# Learning a greasy surface: a three-helix minibinder against an HTH cro/C1-type domain

## The surface to be covered

The surface in question is mostly hydrophobic: a long run of leucine, isoleucine, methionine and phenylalanine side chains, with only a few polar groups among them. It belongs to an HTH cro/C1-type domain-containing protein from an unclassified Sporosarcina, a member of a family best known for binding DNA. The binder is a 90-residue minibinder built from helices.

Target sequence: MDIGKFLRQCRKDHGMKQEELAFALNINQSDVSKIERGEKYPALDIFRNWTVQTQAIDLGIAFLYGTEILNTLPDIINTMSTMVAGIIHLF

Starting binder sequence: SKEEMAEMFLEGAEQIVEQAEEILEDGEEFEEFAQFLAEILDPEFLSEMIEAAEKILEHLSDDPEMKERYEEVIERLKELRDILEEIANQ

Predicted starting complex, target first:
Amino acid sequence: MDIGKFLRQCRKDHGMKQEELAFALNINQSDVSKIERGEKYPALDIFRNWTVQTQAIDLGIAFLYGTEILNTLPDIINTMSTMVAGIIHLF
Amino acid sequence: SKEEMAEMFLEGAEQIVEQAEEILEDGEEFEEFAQFLAEILDPEFLSEMIEAAEKILEHLSDDPEMKERYEEVIERLKELRDILEEIANQ
């Protein structure tokens, strides 16, 4: 997933309009639109603030530093929690 | 099987420490990342993982390589727990 599509997904999932996010980020709506379409790359501080404003910090961490592994950290934790319970009873 | 569970648990535990250590390195610059990690990786859960890993290690058959990996991941889990306890108290 490219960075623009990822950031658009965060905004849509949070229910924000481009105008609302632009105001929260203190940038132009056209910049939001260009970033979402991949015509402009966001600076790191804009990317971070975008994920904060859309309550997607976990997903933002996964995207920036996440190889597929970081995208799966919450899933790995849930799987390990299940395995811990089983291990306590089996061993 | 117990062997399959031991392999899957070890691989998962190794992935957890590797990802958490990477996030913590960046958390020095981006505090939100360290806080995110502290929210999803509870020190008490890490204690449960350590206990489970130690139980598996006690019951491993003759597999010196897997025993060594378990010993290493247990040490890394304990260190990670100490770090996350400090972050959680901030």

On the target, the site takes in Leu59, Ala62, Phe63, Tyr65 and Gly66, continues through Leu70, Leu73, Ile77 and Met80, and reaches Val84, Ile87, Leu90 and Phe91. Met1 and Phe6, from the other end of the chain, join it. Charge is scarce here, so a binder must rely largely on shape and greasy contact.

Structures and outcomes alike are computed, not measured, so real binding may turn out differently from what these models predict.

Each problem below changes the incumbent, the best design so far. The starting design is the first incumbent, and the model cannot place it on the target with any confidence.

## The first helix and its neighbours

Problem: The first mutant carries Lys2Met/Met8Phe, both in the binder's first helix. One replacement trades a positive charge for a greasy chain, and the other trades a flexible greasy chain for an aromatic ring. Does more hydrophobic surface help?

Solution: The pair is expected to make little difference, and the incumbent stays. Neither design is placed reliably on the target, before or after, so there are no trustworthy contacts with which to explain the result.

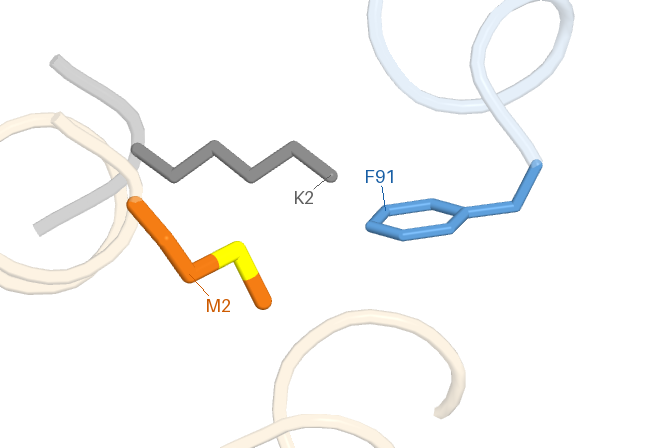
Lys2Met, with the old side chain in gray, the new one in orange and the target's Phe91 in blue. Throughout, dashed lines are the polar contacts of just the one model drawn; the text goes by what most predictions agree on, which may be fewer bonds.

Problem: The next mutant combines Phe33Glu in the second helix with Phe45Leu/Ala52Phe in the third. One aromatic ring becomes a negative charge, another becomes a smaller aliphatic chain, and a tiny alanine becomes a large ring. What is the net effect?

Solution: This combination is expected to hurt, so the incumbent is kept. Again no dependable pose exists on either side of the comparison, and the three replacements came together, so the blame cannot be assigned to any one of them.

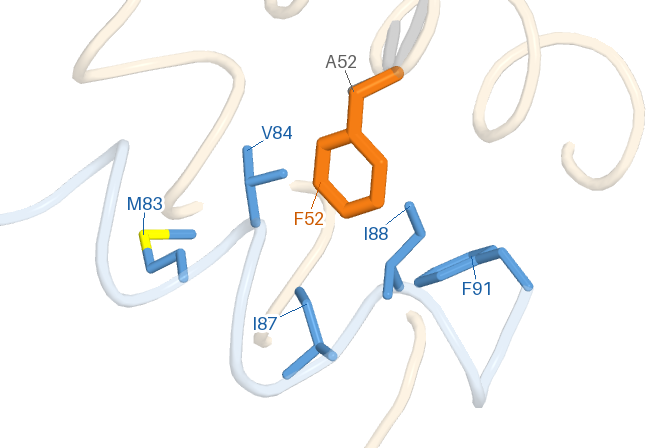
Ala52Phe, shown with the target's Met83, Val84, Ile87, Ile88 and Phe91.

Problem: Asp26Leu is a single replacement near the end of the first helix. A negative charge gives way to a hydrophobic side chain. Should it matter?

Solution: It is expected to help greatly, and this mutant becomes the incumbent. Asp26 had no reliable placement, whereas Leu26 rests against the target's Ala62 in a complex the model can now place. A likely reason is that an uncharged, greasy side chain suits this hydrophobic surface better than a carboxylate does.

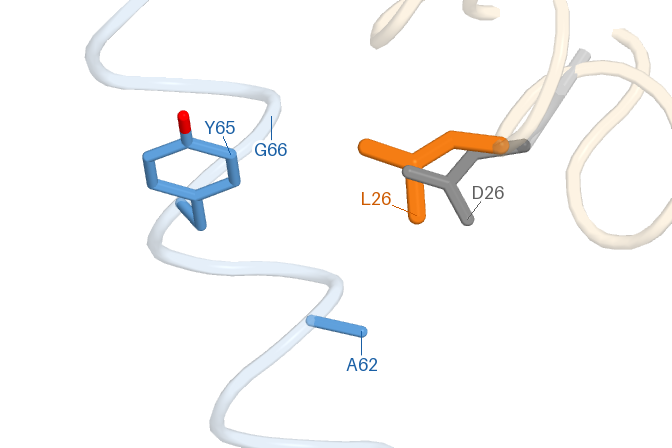
Asp26Leu, shown with the target's Ala62, Tyr65 and Gly66.

## The second and third helices

Problem: Starting from the Leu26 design, a mutant takes Phe33Ile in the second helix and Phe45Leu in the third. Both stay hydrophobic, but both lose an aromatic ring. Is greasiness enough?

Solution: The mutant is expected to hurt binding badly, and the incumbent remains. Phe33 had covered Met1, Phe63, Gly66, Thr67 and Leu70 of the target; Ile33 holds nothing steadily. Phe45 had met Ile77, Met80 and Ser81, and Leu45 keeps only Ser81. Nearby, binder residues Glu22, Ile23 and Glu32 lose their contacts with Tyr65, Gly66 and Met1, while Met49 gains Met80. The smaller side chains probably cover too little surface, though the pair cannot be split here.

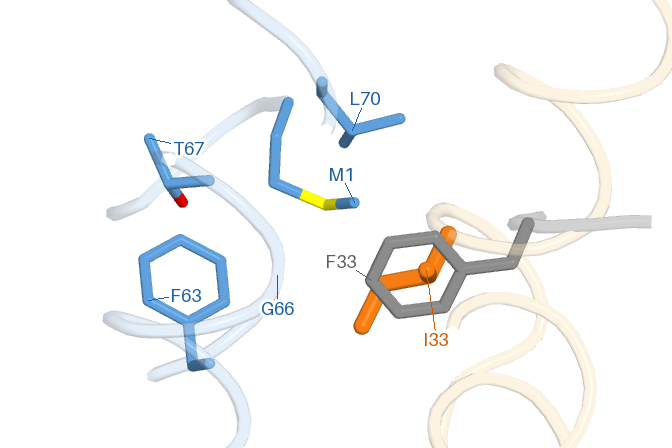
Phe33Ile, shown with the target's Met1, Phe63, Gly66, Thr67 and Leu70.

Problem: Glu32Asp/Ile56Val trims two side chains slightly, one acidic in the second helix and one aliphatic in the third. Chemistry is conserved at both. Can such small changes register?

Solution: They are expected to help, and the mutant becomes the incumbent. Glu32 had leaned on the target's Met1, while Asp32 forms a salt bridge with Lys5. Val56 keeps the contacts Ile56 had with Ile87 and Phe91. Elsewhere, Phe30 gains Ala62 and Phe63, the side chain of Lys55 hydrogen-bonds to the backbone of Ile88, and Leu26 lets go of Ala62. The contacts do not show which replacement matters more.

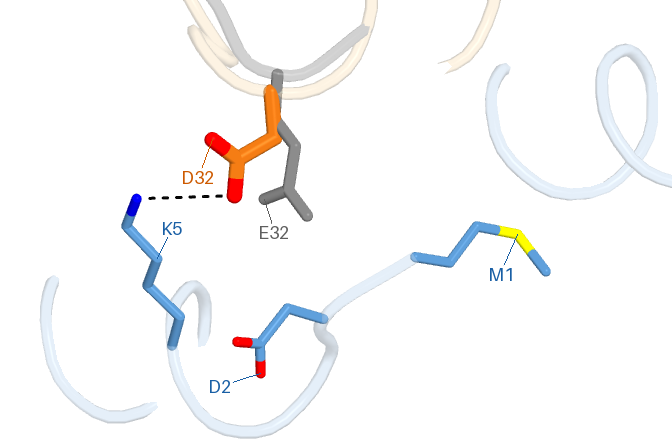
Glu32Asp, shown with the target's Met1, Asp2 and Lys5.

## Along the first helix

Problem: Met5Gln/Phe9Tyr/Leu41Asp adds polarity at three places: two in the first helix and one, a new negative charge, in the loop after the second. How much polarity can the design absorb?

Solution: The mutant is expected to bind about as well as the incumbent, which stays. Gln5 keeps Leu90 but loses Ile87. Tyr9 retains every partner of Phe9, namely Met80, Met83, Val84 and Ile87, and Asp41 still touches Ile77 as Leu41 did. Ala52 loses Val84. Tyrosine preserves the aromatic ring, which may be why position 9 is so little disturbed.

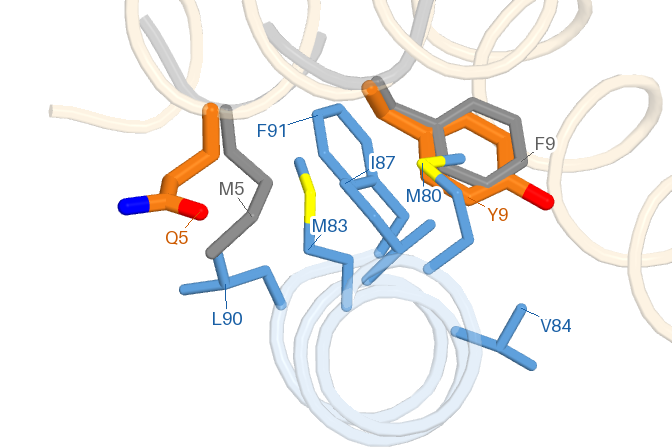
Phe9Tyr and Met5Gln, shown with the target's Met80, Met83, Val84, Ile87, Leu90 and Phe91.

Problem: Met8Gly/Glu22Ile/Asp32Ser removes a side chain altogether, turns an acid into a greasy chain, and turns another acid into a small neutral one. The first two sit in the first helix, the last in the second. Are these groups needed?

Solution: No real change is expected, so the incumbent holds its place. Position 8 has only a slight contact with Met83 before and after. Glu22 had both a hydrogen bond and close contact with Tyr65; Ile22 gives up the bond but keeps Tyr65 and adds Ile69. Ser32 loses the salt bridge to Lys5 and finds no steady partner. The added greasy contact at position 22 may offset the lost polar ones.

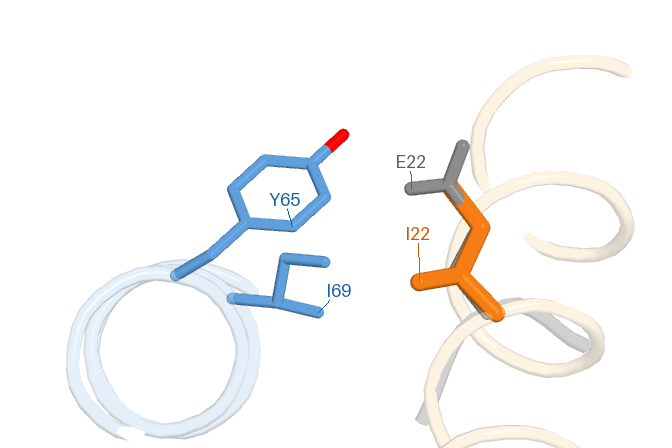
Glu22Ile, shown with the target's Tyr65 and Ile69.

Problem: Gln19Leu swaps a polar side chain in the middle of the first helix for a hydrophobic one. Given the greasy target, is this an easy gain?

Solution: It is expected to neither help nor hurt, and the incumbent carries on. Gln19 touches Ile69, while Leu19 touches Ile69 and also Leu73. The extra contact brings no predicted benefit, and the contacts alone do not explain why.

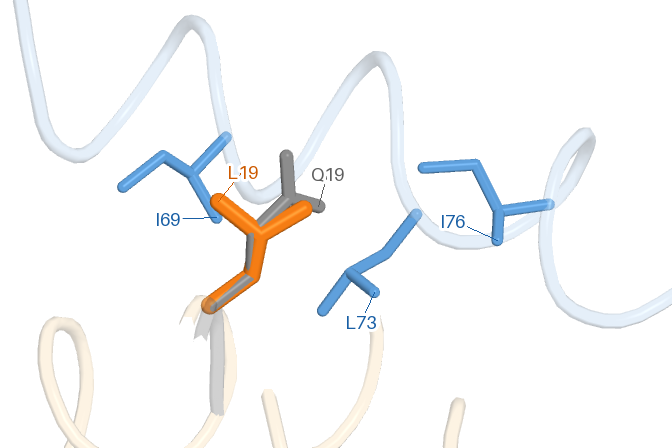
Gln19Leu, shown with the target's Ile69, Leu73 and Ile76.

## The third helix and the loop at Phe30

Problem: Phe45Asn/Val56Phe works within the third helix, removing an aromatic ring at one position and installing one at another. Does the exchange balance?

Solution: Apparently so: the mutant is expected to perform about the same, and the incumbent is retained. Phe45 had held Ile77, Met80 and Ser81, but Asn45 only grazes Ile77. Phe56 keeps Ile87 and Phe91 and adds Leu90. Three other contacts vanish: Lys2 with Phe91, Met5 with Ile87, and the Lys55 hydrogen bond to the backbone of Ile88. The larger ring at 56 may compensate for the one lost at 45.

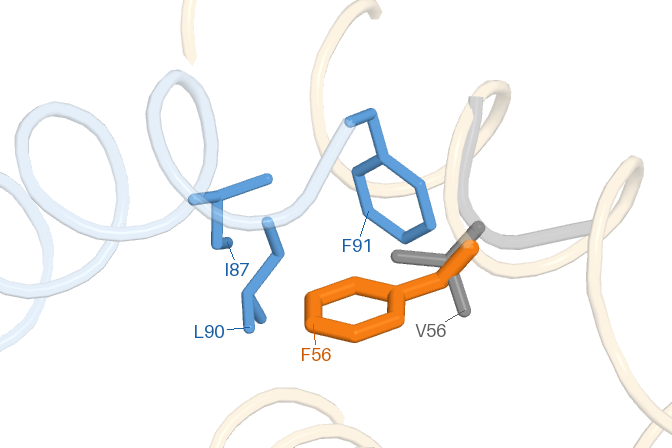
Val56Phe, shown with the target's Ile87, Leu90 and Phe91.

Problem: Phe30Trp/Phe45Trp/Glu51Ser enlarges two aromatic side chains, one in the loop before the second helix and one in the third helix, and replaces an acid in the third helix with serine. Is a bigger ring better?

Solution: This mutant is expected to hurt severely, and the incumbent survives. Phe30 had sat against Phe6, Leu59, Ala62 and Phe63; Trp30 meets Phe47, Arg48 and Leu64 instead. Trp45 keeps Ile77 and Met80 and hydrogen-bonds to Ser81, while Ser51 loses a faint contact with Ile88. Asp32 also loses its salt bridge with Lys5, Ile16 loses Ile77, Met5 trades Ile87 for Met83, and Met49 gains Met80. Tryptophan is perhaps too large for the place Phe30 occupies, but the three replacements were not separated.

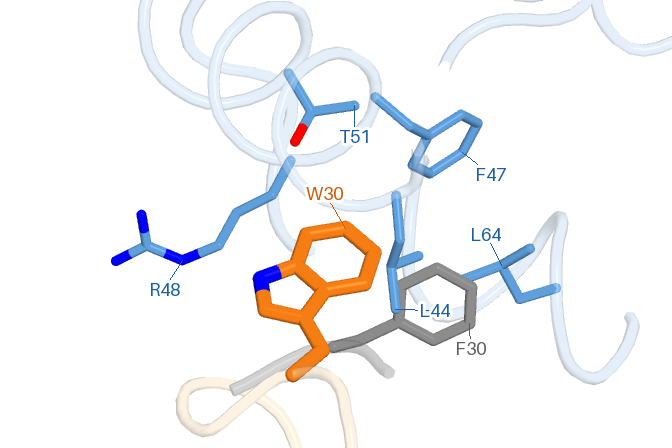
Phe30Trp, shown with the target's Leu44, Phe47, Arg48, Thr51 and Leu64.

Problem: Phe9Tyr returns, now paired with Lys55Tyr in the third helix, where a flexible positive chain becomes an aromatic one with a hydroxyl. Does a second tyrosine add anything?

Solution: Little change is expected, and the incumbent stays. Tyr9 again keeps Met80, Met83, Val84 and Ile87. Lys55 had hydrogen-bonded to the backbone of Ile88 and touched Phe91; Tyr55 bonds to the backbones of both residues and lies against both. Against this, Met5 loses Ile87, and Ala52 loses Val84 and Ile87. These gains and losses may roughly cancel.

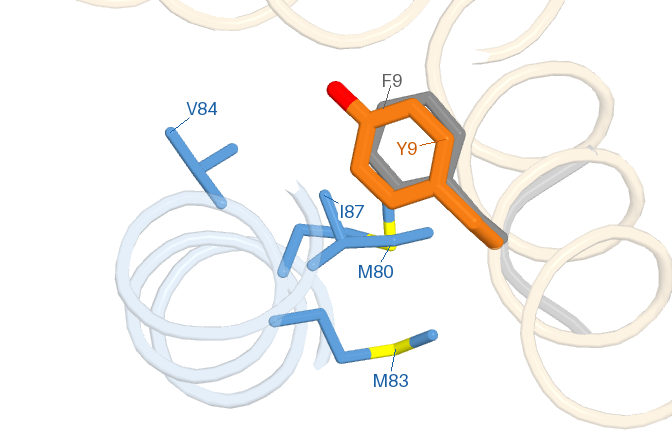
Phe9Tyr, shown with the target's Met80, Met83, Val84 and Ile87.

## The first helix at position 8

Problem: Met8Gln, alone this time, gives the first helix a polar side chain of similar length. Will the target notice?

Solution: Hardly, since the mutant is expected to match the incumbent, which is kept. Met8 had only a faint contact with Met83, and Gln8 makes a firmer one, while Lys2 loses Leu90. Position 8 probably contributes too little for its polarity to matter much.

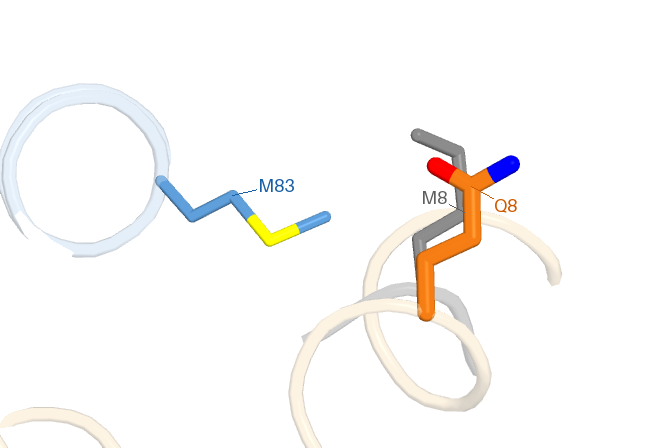
Met8Gln, shown with the target's Met83.

## The second helix

Problem: Phe33Ile/Leu37Ile places two beta-branched side chains in the second helix. Position 33 loses its ring, while position 37 keeps its size. How does the helix fare?

Solution: The pair is expected to hurt badly, and the incumbent remains. Phe33 had covered Phe63, Gly66, Thr67 and Leu70, but Ile33 reaches only Met1. Ile37 keeps a light touch on Leu73 and loses the one on Leu70. Ile23 drops Gly66, Phe30 exchanges Ala62 and Phe63 for the target's Gln9, and Leu26 regains Ala62. Losing the broad aromatic ring is a plausible cause, though position 37 changed too.

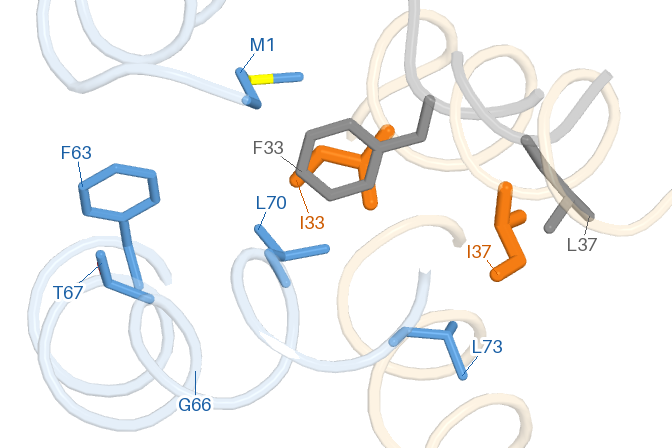
Phe33Ile and Leu37Ile, shown with the target's Met1, Phe63, Gly66, Thr67, Leu70 and Leu73.

Problem: Phe33Leu tests position 33 by itself, keeping it hydrophobic but without the ring. Can leucine stand in?

Solution: It is expected to hurt, and the incumbent is unchanged. Of Phe33's four partners, Leu33 holds only Leu70. Leu26 gains Ala62 and Leu37 firms up on Leu70, while Lys2 loses Leu90. With no other replacement present, the effect belongs to position 33, where leucine probably covers less surface than the ring.

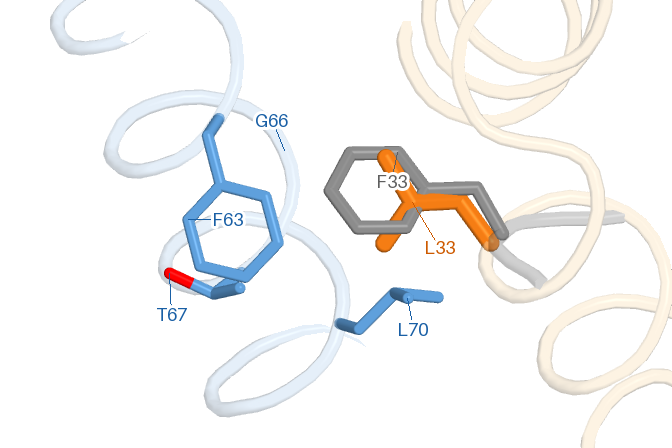
Phe33Leu, shown with the target's Phe63, Gly66, Thr67 and Leu70.

Problem: Asp32Ser comes back, joined by Leu37Tyr, which puts a larger, partly polar aromatic side chain in the second helix. Is an aromatic ring welcome at 37?

Solution: The mutant is expected to hurt a great deal, so the incumbent stands. Ser32 loses the salt bridge to Lys5, and Tyr37 loses the light contacts Leu37 had with Leu70 and Leu73. Leu26 gains Ala62 and Met49 gains Met80. Because Asp32Ser appeared earlier in a mutant with no predicted loss, suspicion falls on Tyr37, perhaps through its size, but nothing here isolates it.

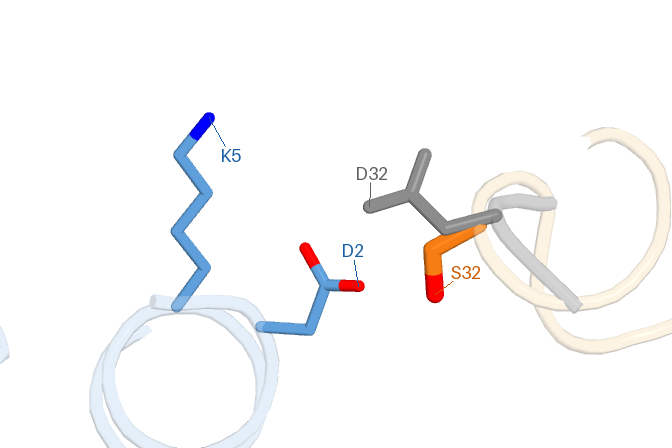
Asp32Ser, shown with the target's Asp2 and Lys5.

Problem: Met8Gln/Phe36Lys/Leu57Ala reduces hydrophobic bulk in all three helices. The boldest step is Phe36Lys in the second helix, from an aromatic ring to a positive charge. Can the design afford it?

Solution: The mutant is expected to help, and it becomes the incumbent. Gln8 keeps the faint contact with Met83. Lys36 still lies against Leu70 but gives up Met1, and position 57 has no steady target contact either way. Also gone are the Asp32 salt bridge, Phe33's contact with Thr67 and the Lys55 hydrogen bond. The contacts show losses and no gains, so they do not explain the improvement.

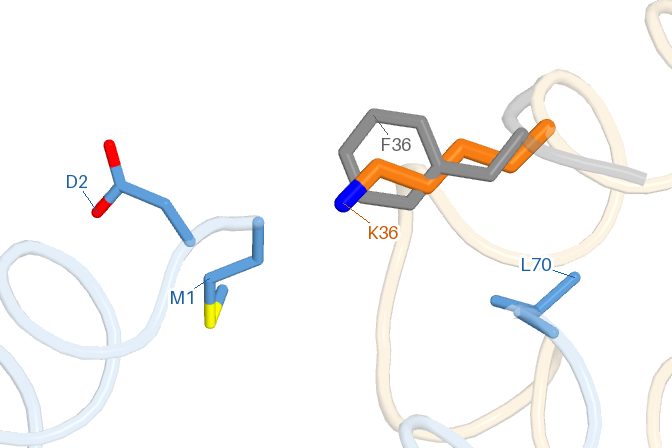
Phe36Lys, shown with the target's Met1, Asp2 and Leu70.

Problem: Phe33Leu is tried once more, now in the Lys36 design. Does the new background make leucine acceptable?

Solution: It is expected to hurt badly, and the incumbent is kept. Leu33 holds Gly66 and Leu70 but loses Phe63, while Lys55 gains Ile88. The likely reason is the same as before: leucine lacks the ring's broad surface.

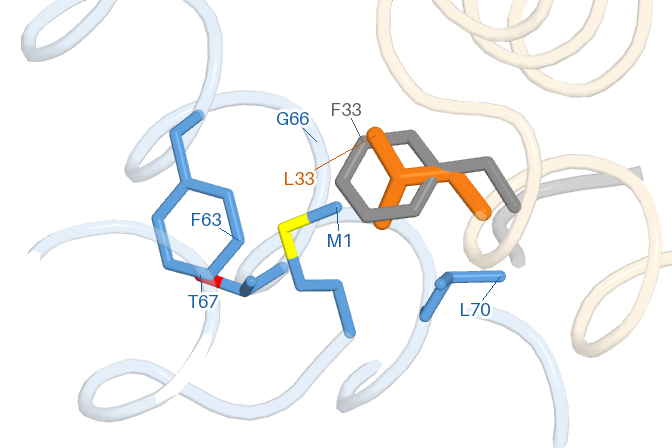
Phe33Leu, shown with the target's Met1, Phe63, Gly66, Thr67 and Leu70.

## The final complex

The overall best is the mutant that brought in Met8Gln/Phe36Lys/Leu57Ala, on top of Asp26Leu and Glu32Asp/Ile56Val. It is expected to bind far better than the starting design, and its pose is predicted with confidence.

Final binder sequence: SKEEMAEQFLEGAEQIVEQAEEILELGEEFEDFAQKLAEILDPEFLSEMIEAAEKVAEHLSDDPEMKERYEEVIERLKELRDILEEIANQ

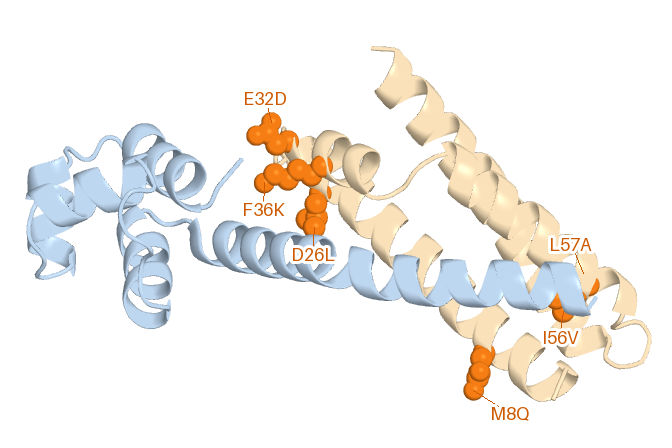
The whole final complex, with the target in pale blue, the binder in pale orange and the side chains that differ from the start as orange spheres.

## What this target wants from a binder

The predictions favor a binder that lays aromatic and aliphatic side chains along the target's greasy surface. Position 33 is the clearest case: it wants phenylalanine, set against Phe63, Gly66 and Leu70. Leucine alone is expected to hurt there in two backgrounds, and isoleucine appears only in mutants that fare badly.

Position 9 wants an aromatic ring against Met80, Met83, Val84 and Ile87, and tyrosine seems to serve as well as phenylalanine. Position 30 holds phenylalanine against Phe6, Leu59, Ala62 and Phe63; tryptophan is best avoided there, with the caution that it was tested only in company. Position 26 favors leucine over aspartate, while position 56 accepts valine or, in combination, phenylalanine beside Ile87 and Phe91.

Other positions are more forgiving. Position 45 contacts Ile77, Met80 and Ser81 through phenylalanine, yet asparagine is tolerated when position 56 gains a ring. Positions 8 and 19 accept polar or greasy side chains, and lysine at 36 belongs to the best design, though its own share of the gain is unknown. The salt bridge from Asp32 to Lys5 looks dispensable, since it is absent from the best design, where Asp32 hydrogen-bonds to the backbone of Met1 instead.

What to avoid, then, is shrinking Phe33, and probably placing tyrosine at 37. More contacts do not guarantee a better prediction, and fewer do not rule one out.